The target was a DUF6036 domain-containing protein from Bacteroidota, possibly a single domain of a longer chain. Its site comprised an exposed β-strand, the loops on either side and a short acidic helix, with hydrophobic side chains set among charged ones.

Target sequence: MPNLFNIDFLEFLQLLDKHEVDYLLVGGYAVILHGYGRSTGDMDLWINKTTQNYNKLKLVYQDFGVPVFSIDDFESEKIDVWSIGIEPRKIEILTKVSGLSFNEAFKNRLFLNLENFKVPYIDFEDLIKNKLTSGRFKDLADIEQLKKLKEN

Starting minibinder, 92 residues: MRFLYESEKGRYYIFEPIGRDEKGEILWRIKLIPPPSGEPNIPDKGAADEADPEEVEDARELARDLFRRLGEKAVPKAILNDEEYEEFVRSL

Co-folded model of the target and the binder:
């Protein structure tokens, strides 16, 4: 078992599972989980933007020992990303992912089995859709490699 | 540009514009940085004269509301361009 997640990332993921937060692992870690082994500088977590989910996420923040942002800030249309820390130990909380709706992506989710809990992550087709919508050079390179892996 | 604040508890907060929505409203990333063990490298004012006035005003209002709701006092320290941000990060 490789050390895919550092200890802070594992602690945060375990807390998300403990408090039953609705989320999906996306971004660079999702690319790695779909078989394209490349480095990533942060852990990207897509959090469903609902009041019920905020109440669960609040408990995660409390247990993790960081300041708990208010419901007003969580529901704000002005704040898309909440980050804890800096590279290479940065946890990013996203409430929007380009080209996707949370409820549909959540239905398609896959699971990574860790020792004591499971980590939900974005489906292959949804990951490709997100990267095509964003269209950055890095995202297009990821698509190329991921599609090669699917063909085998 | 990144808008750097220091809280009374020694935490740093960075407000970073990351785009605009369909209505032209600025979208933000908020970074929380735990108290560093040493003295981070923070330039005087930084790149303040280069900052977009709309971003300056929006960041100030966002920060004021955020810190009021958190119950944590914080003061603006600098507006950082990419180079100054990298120096700040290296100094943490």
């Amino acid at each position: 078992m490789p050390n895919l997640f550092n200890i802070d990332f594992l602690e945060f993921l375990q807390l998300l599972d403990k408090h039953e937060v609705d989320y999906l692992l996306v971004g660079g870690y999702a690319v790695i989980l779909h078989g394209y082994g490349r480095s990533t500088g942060d852990m990207d977590l897509w959090i469903n933007k609902t009041t019920q989910n905020y109440n669960k996420l609040k408990l995660v923040y409390q247990d993790f020992g960081v300041p708990v942002f208010s419901i007003d800030d969580f529901e704000s249309e002005k704040i898309d990303v909440w980050s804890i820390g800096i590279e290479p130990r940065k946890i990013e909380i996203l409430t929007k992912v380009s080209g996707l709706s949370f409820n549909e992506a959540f239905k398609n989710r896959l699971f990574l089995n860790l020792e004591n809990f499971k980590v939900p992550y974005i489906d292959f087709e949804d990951l490709i859709k997100n990267k095509l919508t964003s269209g950055r050079f890095k995202d297009l390179a990821d698509i190329e490699q991921l599609k090669k892996l699917k063909e085998n | 540009m990144r808008f750097l604040y220091e809280s009374e508890k020694g935490r740093y907060y960075i407000f970073e514009p990351i785009g605009r929505d369909e209505k032209g409203e600025i979208l933000w990333r908020i970074k929380l940085i735990p108290p560093p063990s040493g003295e981070p490298n923070i330039p005087d004012k930084g790149a303040a004269d280069e900052a977009d006035p709309e971003e300056v005003e929006d960041a100030r209002e966002l920060a004021r509301d955020l810190f009021r709701r958190l119950g944590e006092k914080a003061v603006p320290k600098a507006i950082l361009n990419d180079e100054e941000y990298e120096e700040f990060v290296r100094s943490l």

Structures and outcomes alike were computed rather than measured, so every verdict on binding is a prediction drawn from a modelled interface.

The binder's third strand paired with the target backbone between Lys78 and Gly85, while its first helix covered target Ile79, Trp82 and Asp73. Each design introduced mutations into the reference, the best binder so far, which was initially the starting sequence.

The first design combined p.Leu66Lys and p.Leu70Met in the first helix. Leu66 had rested against target Asp73 and Trp82, and Leu70 had grazed target Pro67, Val68 and Phe69. The pair was predicted to be strongly deleterious. No reliable bound arrangement emerged; burying a charge beside the tryptophan may have been costly, but the lysine was not tested alone.

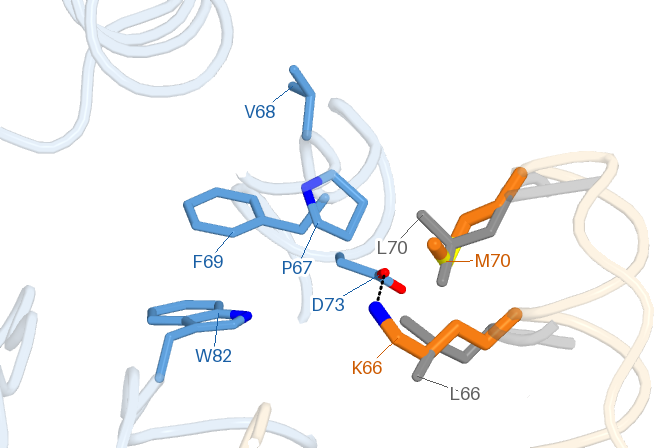
Mutations p.Leu66Lys and p.Leu70Met near target Pro67, Phe69, Asp73 and Trp82, with old side chains gray, new ones orange and target residues blue. Each close-up shows one of several predicted models, with close polar atoms joined by dashes; the text goes by what most predictions agree on, which may be fewer bonds.

In the third strand, p.Leu32Met replaced a leucine that touched target Val66 and Pro67 and formed backbone hydrogen bonds with target Ser83 and Gly85. The prediction was neutral. Methionine kept all these contacts, suggesting that a similarly sized hydrophobic side chain could serve.

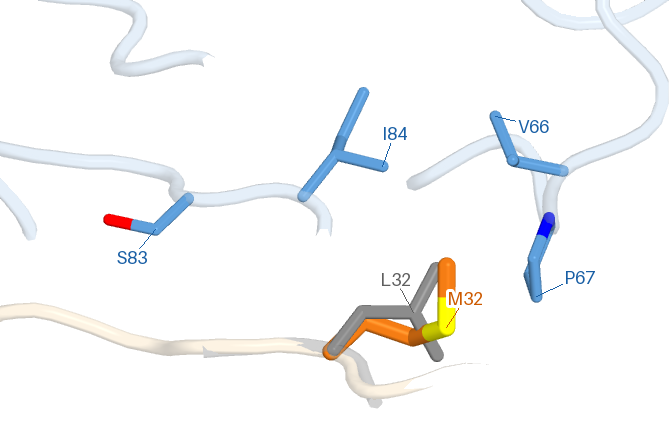
Mutation p.Leu32Met with target Val66, Pro67, Ser83 and Ile84.

Mutation p.Leu70Phe enlarged the leucine that skimmed the target loop from Pro67 to Phe69. It was predicted to be highly deleterious. The ring engaged that loop, and binder Arg11 gained a hydrogen bond to target Gly65, but binder Ile18, Leu27 and Trp28 lost contacts with target Asp80 or Val81. The added bulk may have levered the paired strands apart.

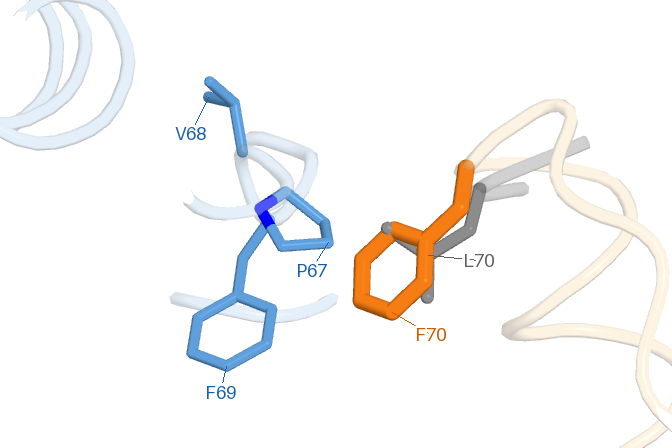
Mutation p.Leu70Phe beside target Pro67, Val68 and Phe69.

Binder Glu25, which had no persistent contact with the target, was shortened by p.Glu25Asp. This was predicted to be neutral. Aspartate retained the charge and likewise found no partner.

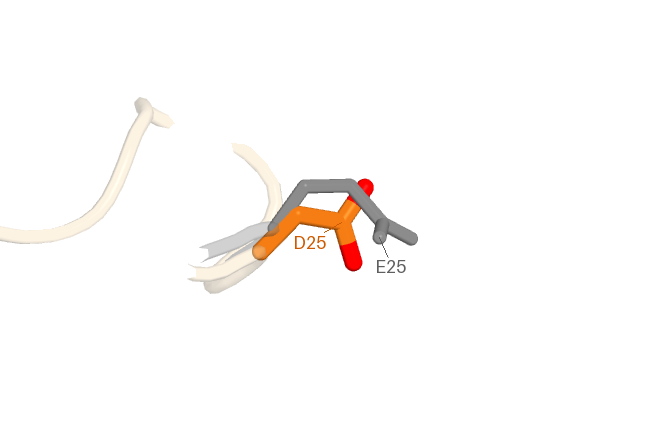
Mutation p.Glu25Asp, with no target residue near enough to be drawn.

Further along the third strand, p.Leu27Val trimmed a side chain lying against target Asp80. The change was predicted to be beneficial and entered the reference. Valine kept that contact, although binder Trp28 lost its backbone hydrogen bond to target Val81. The contacts did not explain the gain; valine's preference for β-strands may have contributed.

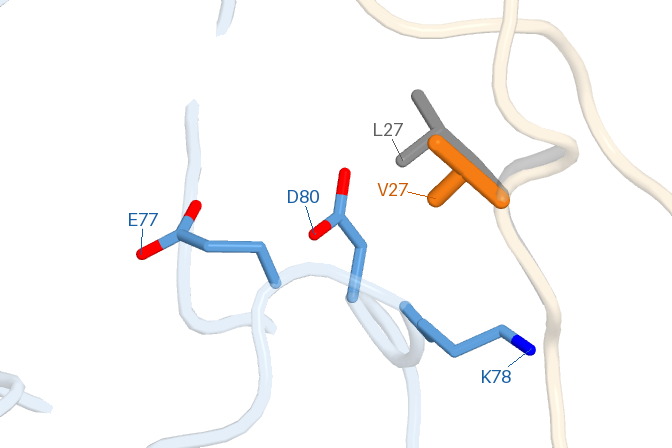
Mutation p.Leu27Val with target Glu77, Lys78 and Asp80.

The next design joined p.Lys31Tyr to p.Leu32Pro. Lys31 had touched target Ser83 near the like charge of target Lys90, while Leu32 supplied both hydrophobic contact and strand pairing. A large deleterious effect was predicted. Tyrosine reached target Ile86, but proline lost the contact with target Val66 and the hydrogen bond to Ser83. Lacking an amide hydrogen, proline was the likelier cause, though neither mutation was isolated.

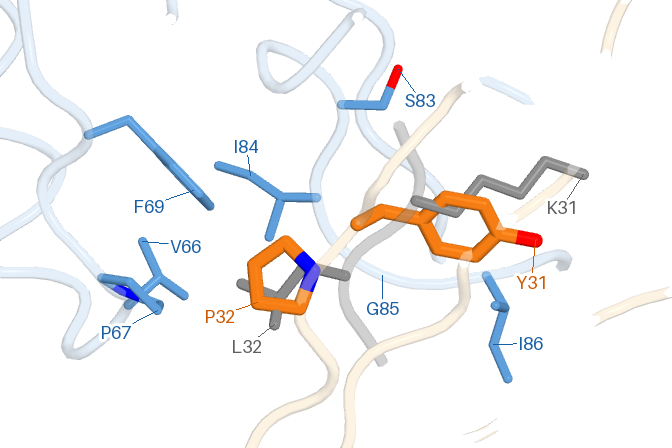
Mutations p.Lys31Tyr and p.Leu32Pro with target Val66, Pro67, Ser83, Gly85 and Ile86.

In the second strand, p.Tyr13Phe removed the hydroxyl from a residue that only brushed target Pro67. Its predicted effect was neutral. Phenylalanine made no lasting contact, so the original touch probably mattered little.

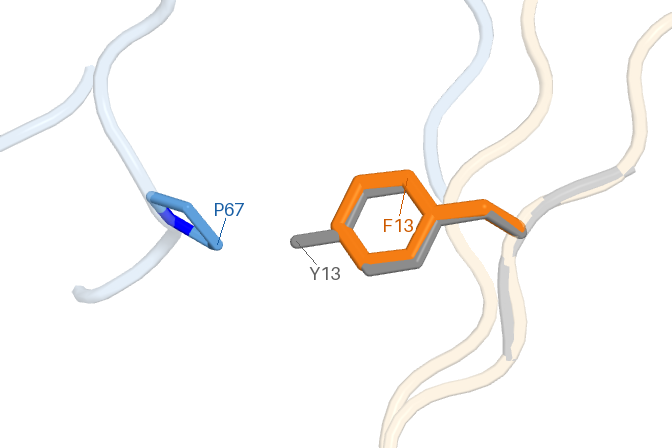
Mutation p.Tyr13Phe near target Pro67.

With p.Leu32Ser, a small polar residue replaced the leucine covering target Val66 and Pro67. The mutation was predicted to be deleterious. The backbone hydrogen bonds survived, but the hydrophobic contacts vanished. Together with the tolerance of methionine, this implied that the side chain contributed beyond strand pairing.

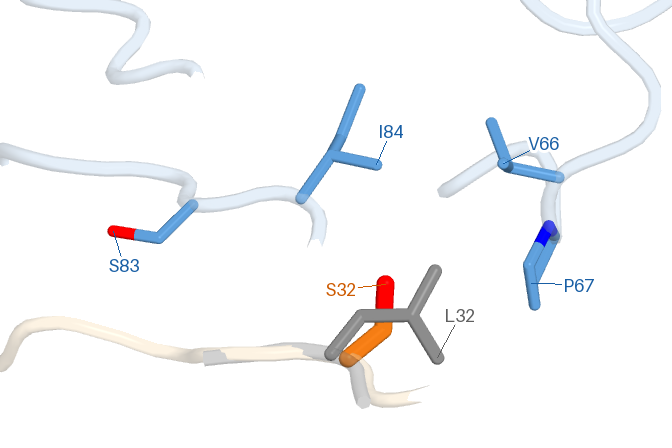
Mutation p.Leu32Ser with target Val66, Pro67, Ser83 and Ile84.

Mutations p.Ile30Trp and p.Leu66Arg altered two neighbours of target Trp82: the strand's Ile30, which also touched target Ile79, and the helix's Leu66, which also touched target Asp73. Together they were predicted to be severely deleterious. Both new residues kept those contacts, and Arg66 added a salt bridge to Asp73, while binder Arg69 lost one to target Asp72. Crowding or partial burial of charge could have been responsible.

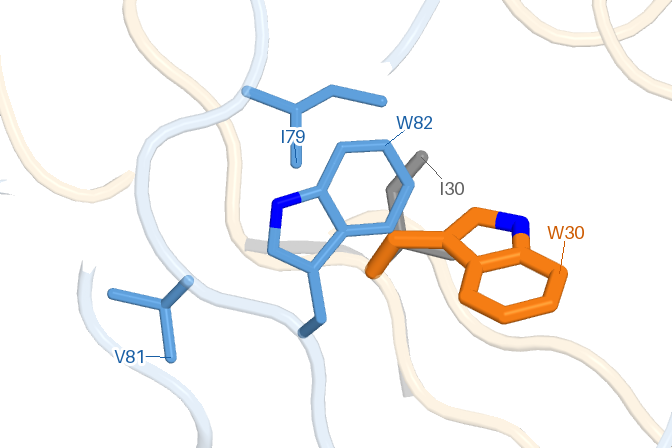
Mutation p.Ile30Trp with target Ile79, Val81 and Trp82.

Two loop mutations, p.Glu72Ile and p.Leu92Phe, changed a glutamate at the fringe of target Pro67 and a terminal leucine resting on target Ile86. The combination was predicted to be deleterious. Ile72 made no stable contact, whereas Phe92 stayed on Ile86, joined by binder Pro34 and Val89. These contacts offered no clear reason for the decline.

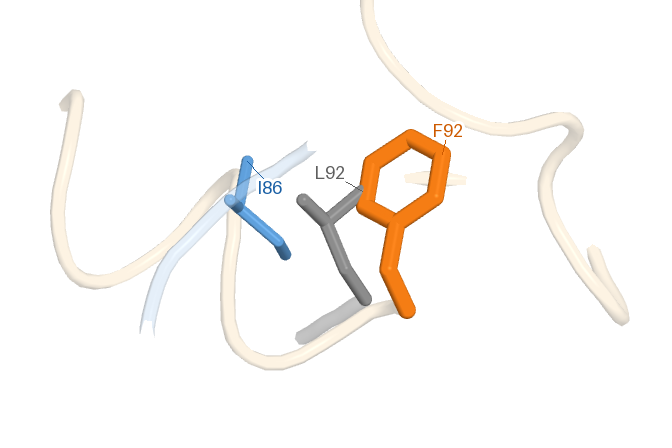
Mutation p.Leu92Phe beside target Ile86.

In the first helix, p.Leu62Asp put a carboxylate where leucine had covered target Ile79. The predicted outcome was strongly deleterious. Aspartate left Ile79 and paired with target Lys78, while the salt bridges from binder Asp58 to Lys78 and from binder Arg29 to target Glu92 disappeared. The new ion pair apparently could not repay these losses.

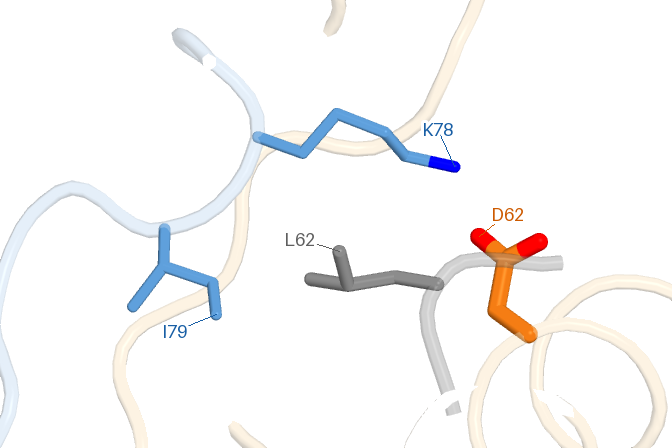
Mutation p.Leu62Asp with target Lys78 and Ile79.

Another design coupled p.Asp21Asn, at a second-strand position without a regular target partner, to p.Leu66Phe, at the helix position facing target Asp73 and Trp82. Predicted to be beneficial, both mutations were carried into the reference. Asn21 hydrogen-bonded to the backbone of target Glu77, which also gained a salt bridge from binder Lys23, and binder Glu25 met target Lys78. Phe66 retained Asp73, but neither it nor binder Ile30 still lay against Trp82. Removing a negative charge may have let the binder's hairpin approach the acidic loop, although the two mutations' shares remained unresolved.

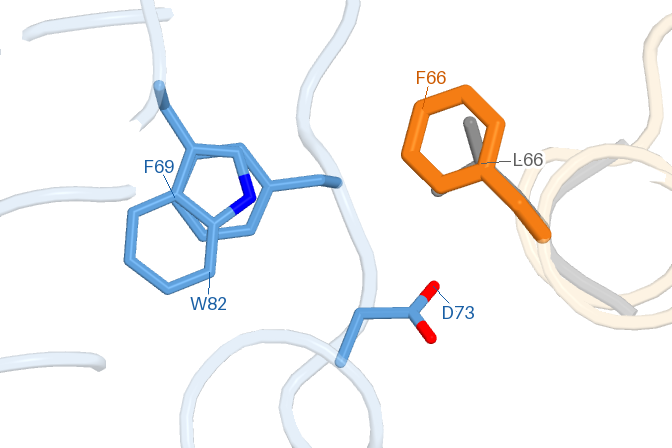
Mutation p.Leu66Phe with target Phe69, Asp73 and Trp82.

Mutation p.Glu72Trp placed a large ring where glutamate had lightly touched target Pro67. It was predicted to be neutral. Tryptophan settled on Pro67 as binder Arg11 left it, and binder Pro34 replaced Ile33 and Leu92 against target Ile86. Gains and losses seemingly cancelled.

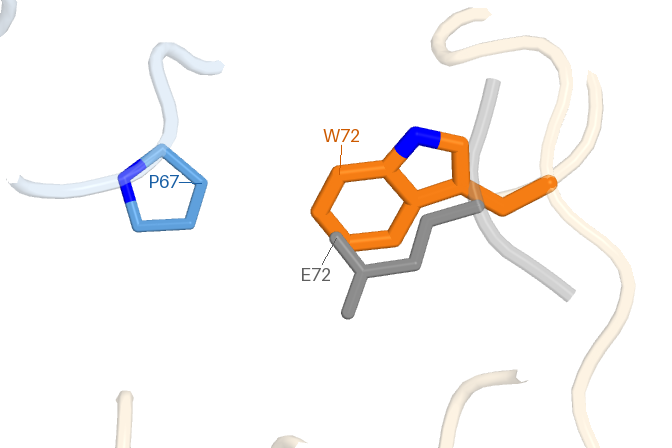
Mutation p.Glu72Trp beside target Pro67.

The binder valine adjoining target Asp80 was enlarged by p.Val27Phe. Here the prediction was deleterious. Phenylalanine still touched Asp80, and contacts with target Trp82 returned, but binder Asn21 and Lys23 lost their bonds to target Glu77. Since valine also outranked leucine, a compact, β-branched residue appeared to fit this position best.

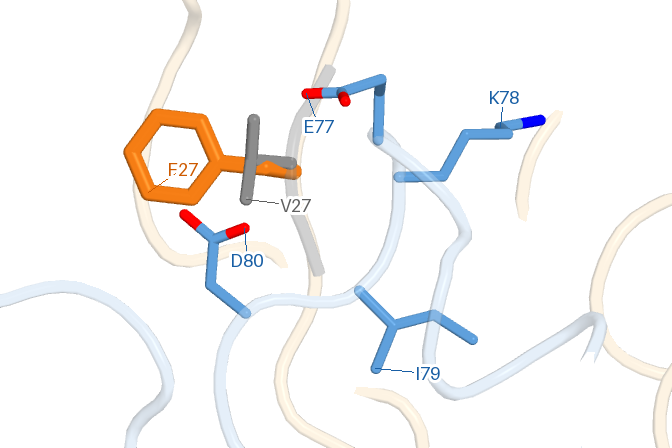
Mutation p.Val27Phe with target Glu77, Lys78, Ile79 and Asp80.

Mutations p.Arg11Glu and p.Leu62Ala reversed a charge beside target Pro67 and truncated the leucine over target Ile79. They were predicted to be highly deleterious. Glu11 still touched Pro67, but Ala62 no longer reached the target, and salt bridges to target Glu77 and Asp72 were lost. As with aspartate at position 62, losing leucine's contact with Ile79 was a plausible cause, though the charge reversal may have added to it.

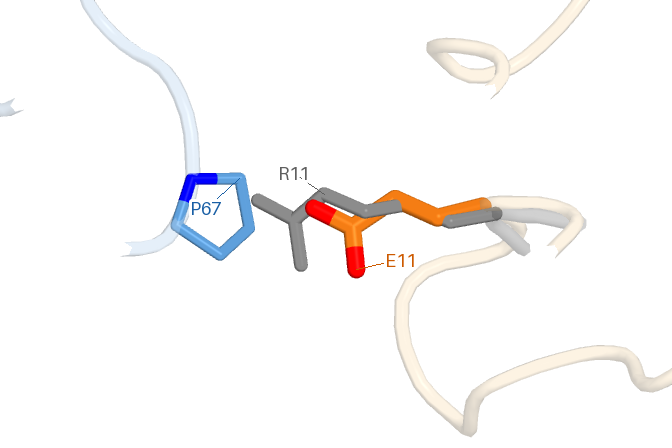
Mutation p.Arg11Glu near target Pro67.

With p.Asn21Arg, arginine replaced the asparagine bonded to the backbone of target Glu77. The exchange was predicted to be neutral. Arginine preserved that bond and formed salt bridges with target Glu77 and Asp80, but it approached target Lys96, and binder Lys23 lost its own bridge. Charge pairing seemed to be redistributed without net gain.

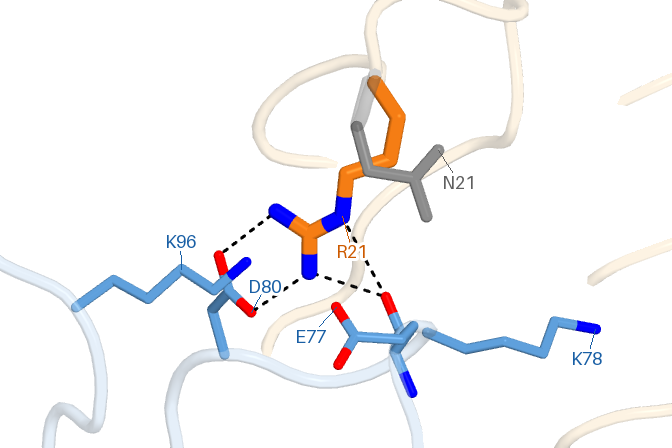
Mutation p.Asn21Arg with target Glu77, Lys78, Asp80 and Lys96.

The best design overall carried p.Asp21Asn, p.Leu27Val and p.Leu66Phe, and was predicted to bind far better than the start, with a confidently modelled interface.

Its sequence: MRFLYESEKGRYYIFEPIGRNEKGEIVWRIKLIPPPSGEPNIPDKGAADEADPEEVEDARELARDFFRRLGEKAVPKAILNDEEYEEFVRSL

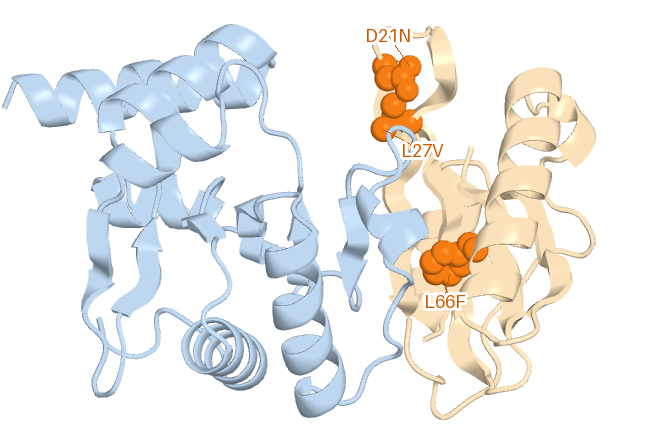
The whole final complex, with the target pale blue, the binder pale orange and the side chains that differ from the start as orange spheres.

Against this target, the predictions favored a binder strand that paired through the backbone at positions 28, 30 and 32, flanked by hydrophobic side chains of moderate size: leucine or methionine at 32 for target Val66 and Pro67, and leucine at 62, alongside Ile30, for target Ile79. They preferred compact valine at 27. Asparagine and arginine served about equally at 21, facing target Glu77, in designs with phenylalanine at 66. Around this core, binder Lys23, Arg29, Asp58 and Arg69 met opposite charges on the target.

The predictions disfavored serine at 32, aspartate at 62 and phenylalanine at 27 or 70. Less certainly, because they appeared only in paired mutations, they also disfavored proline in the pairing strand, tryptophan at 30, alanine at 62 and positive charge at 66. An extra contact or salt bridge brought no predicted advantage when it came with the loss of the core's hydrophobic fit.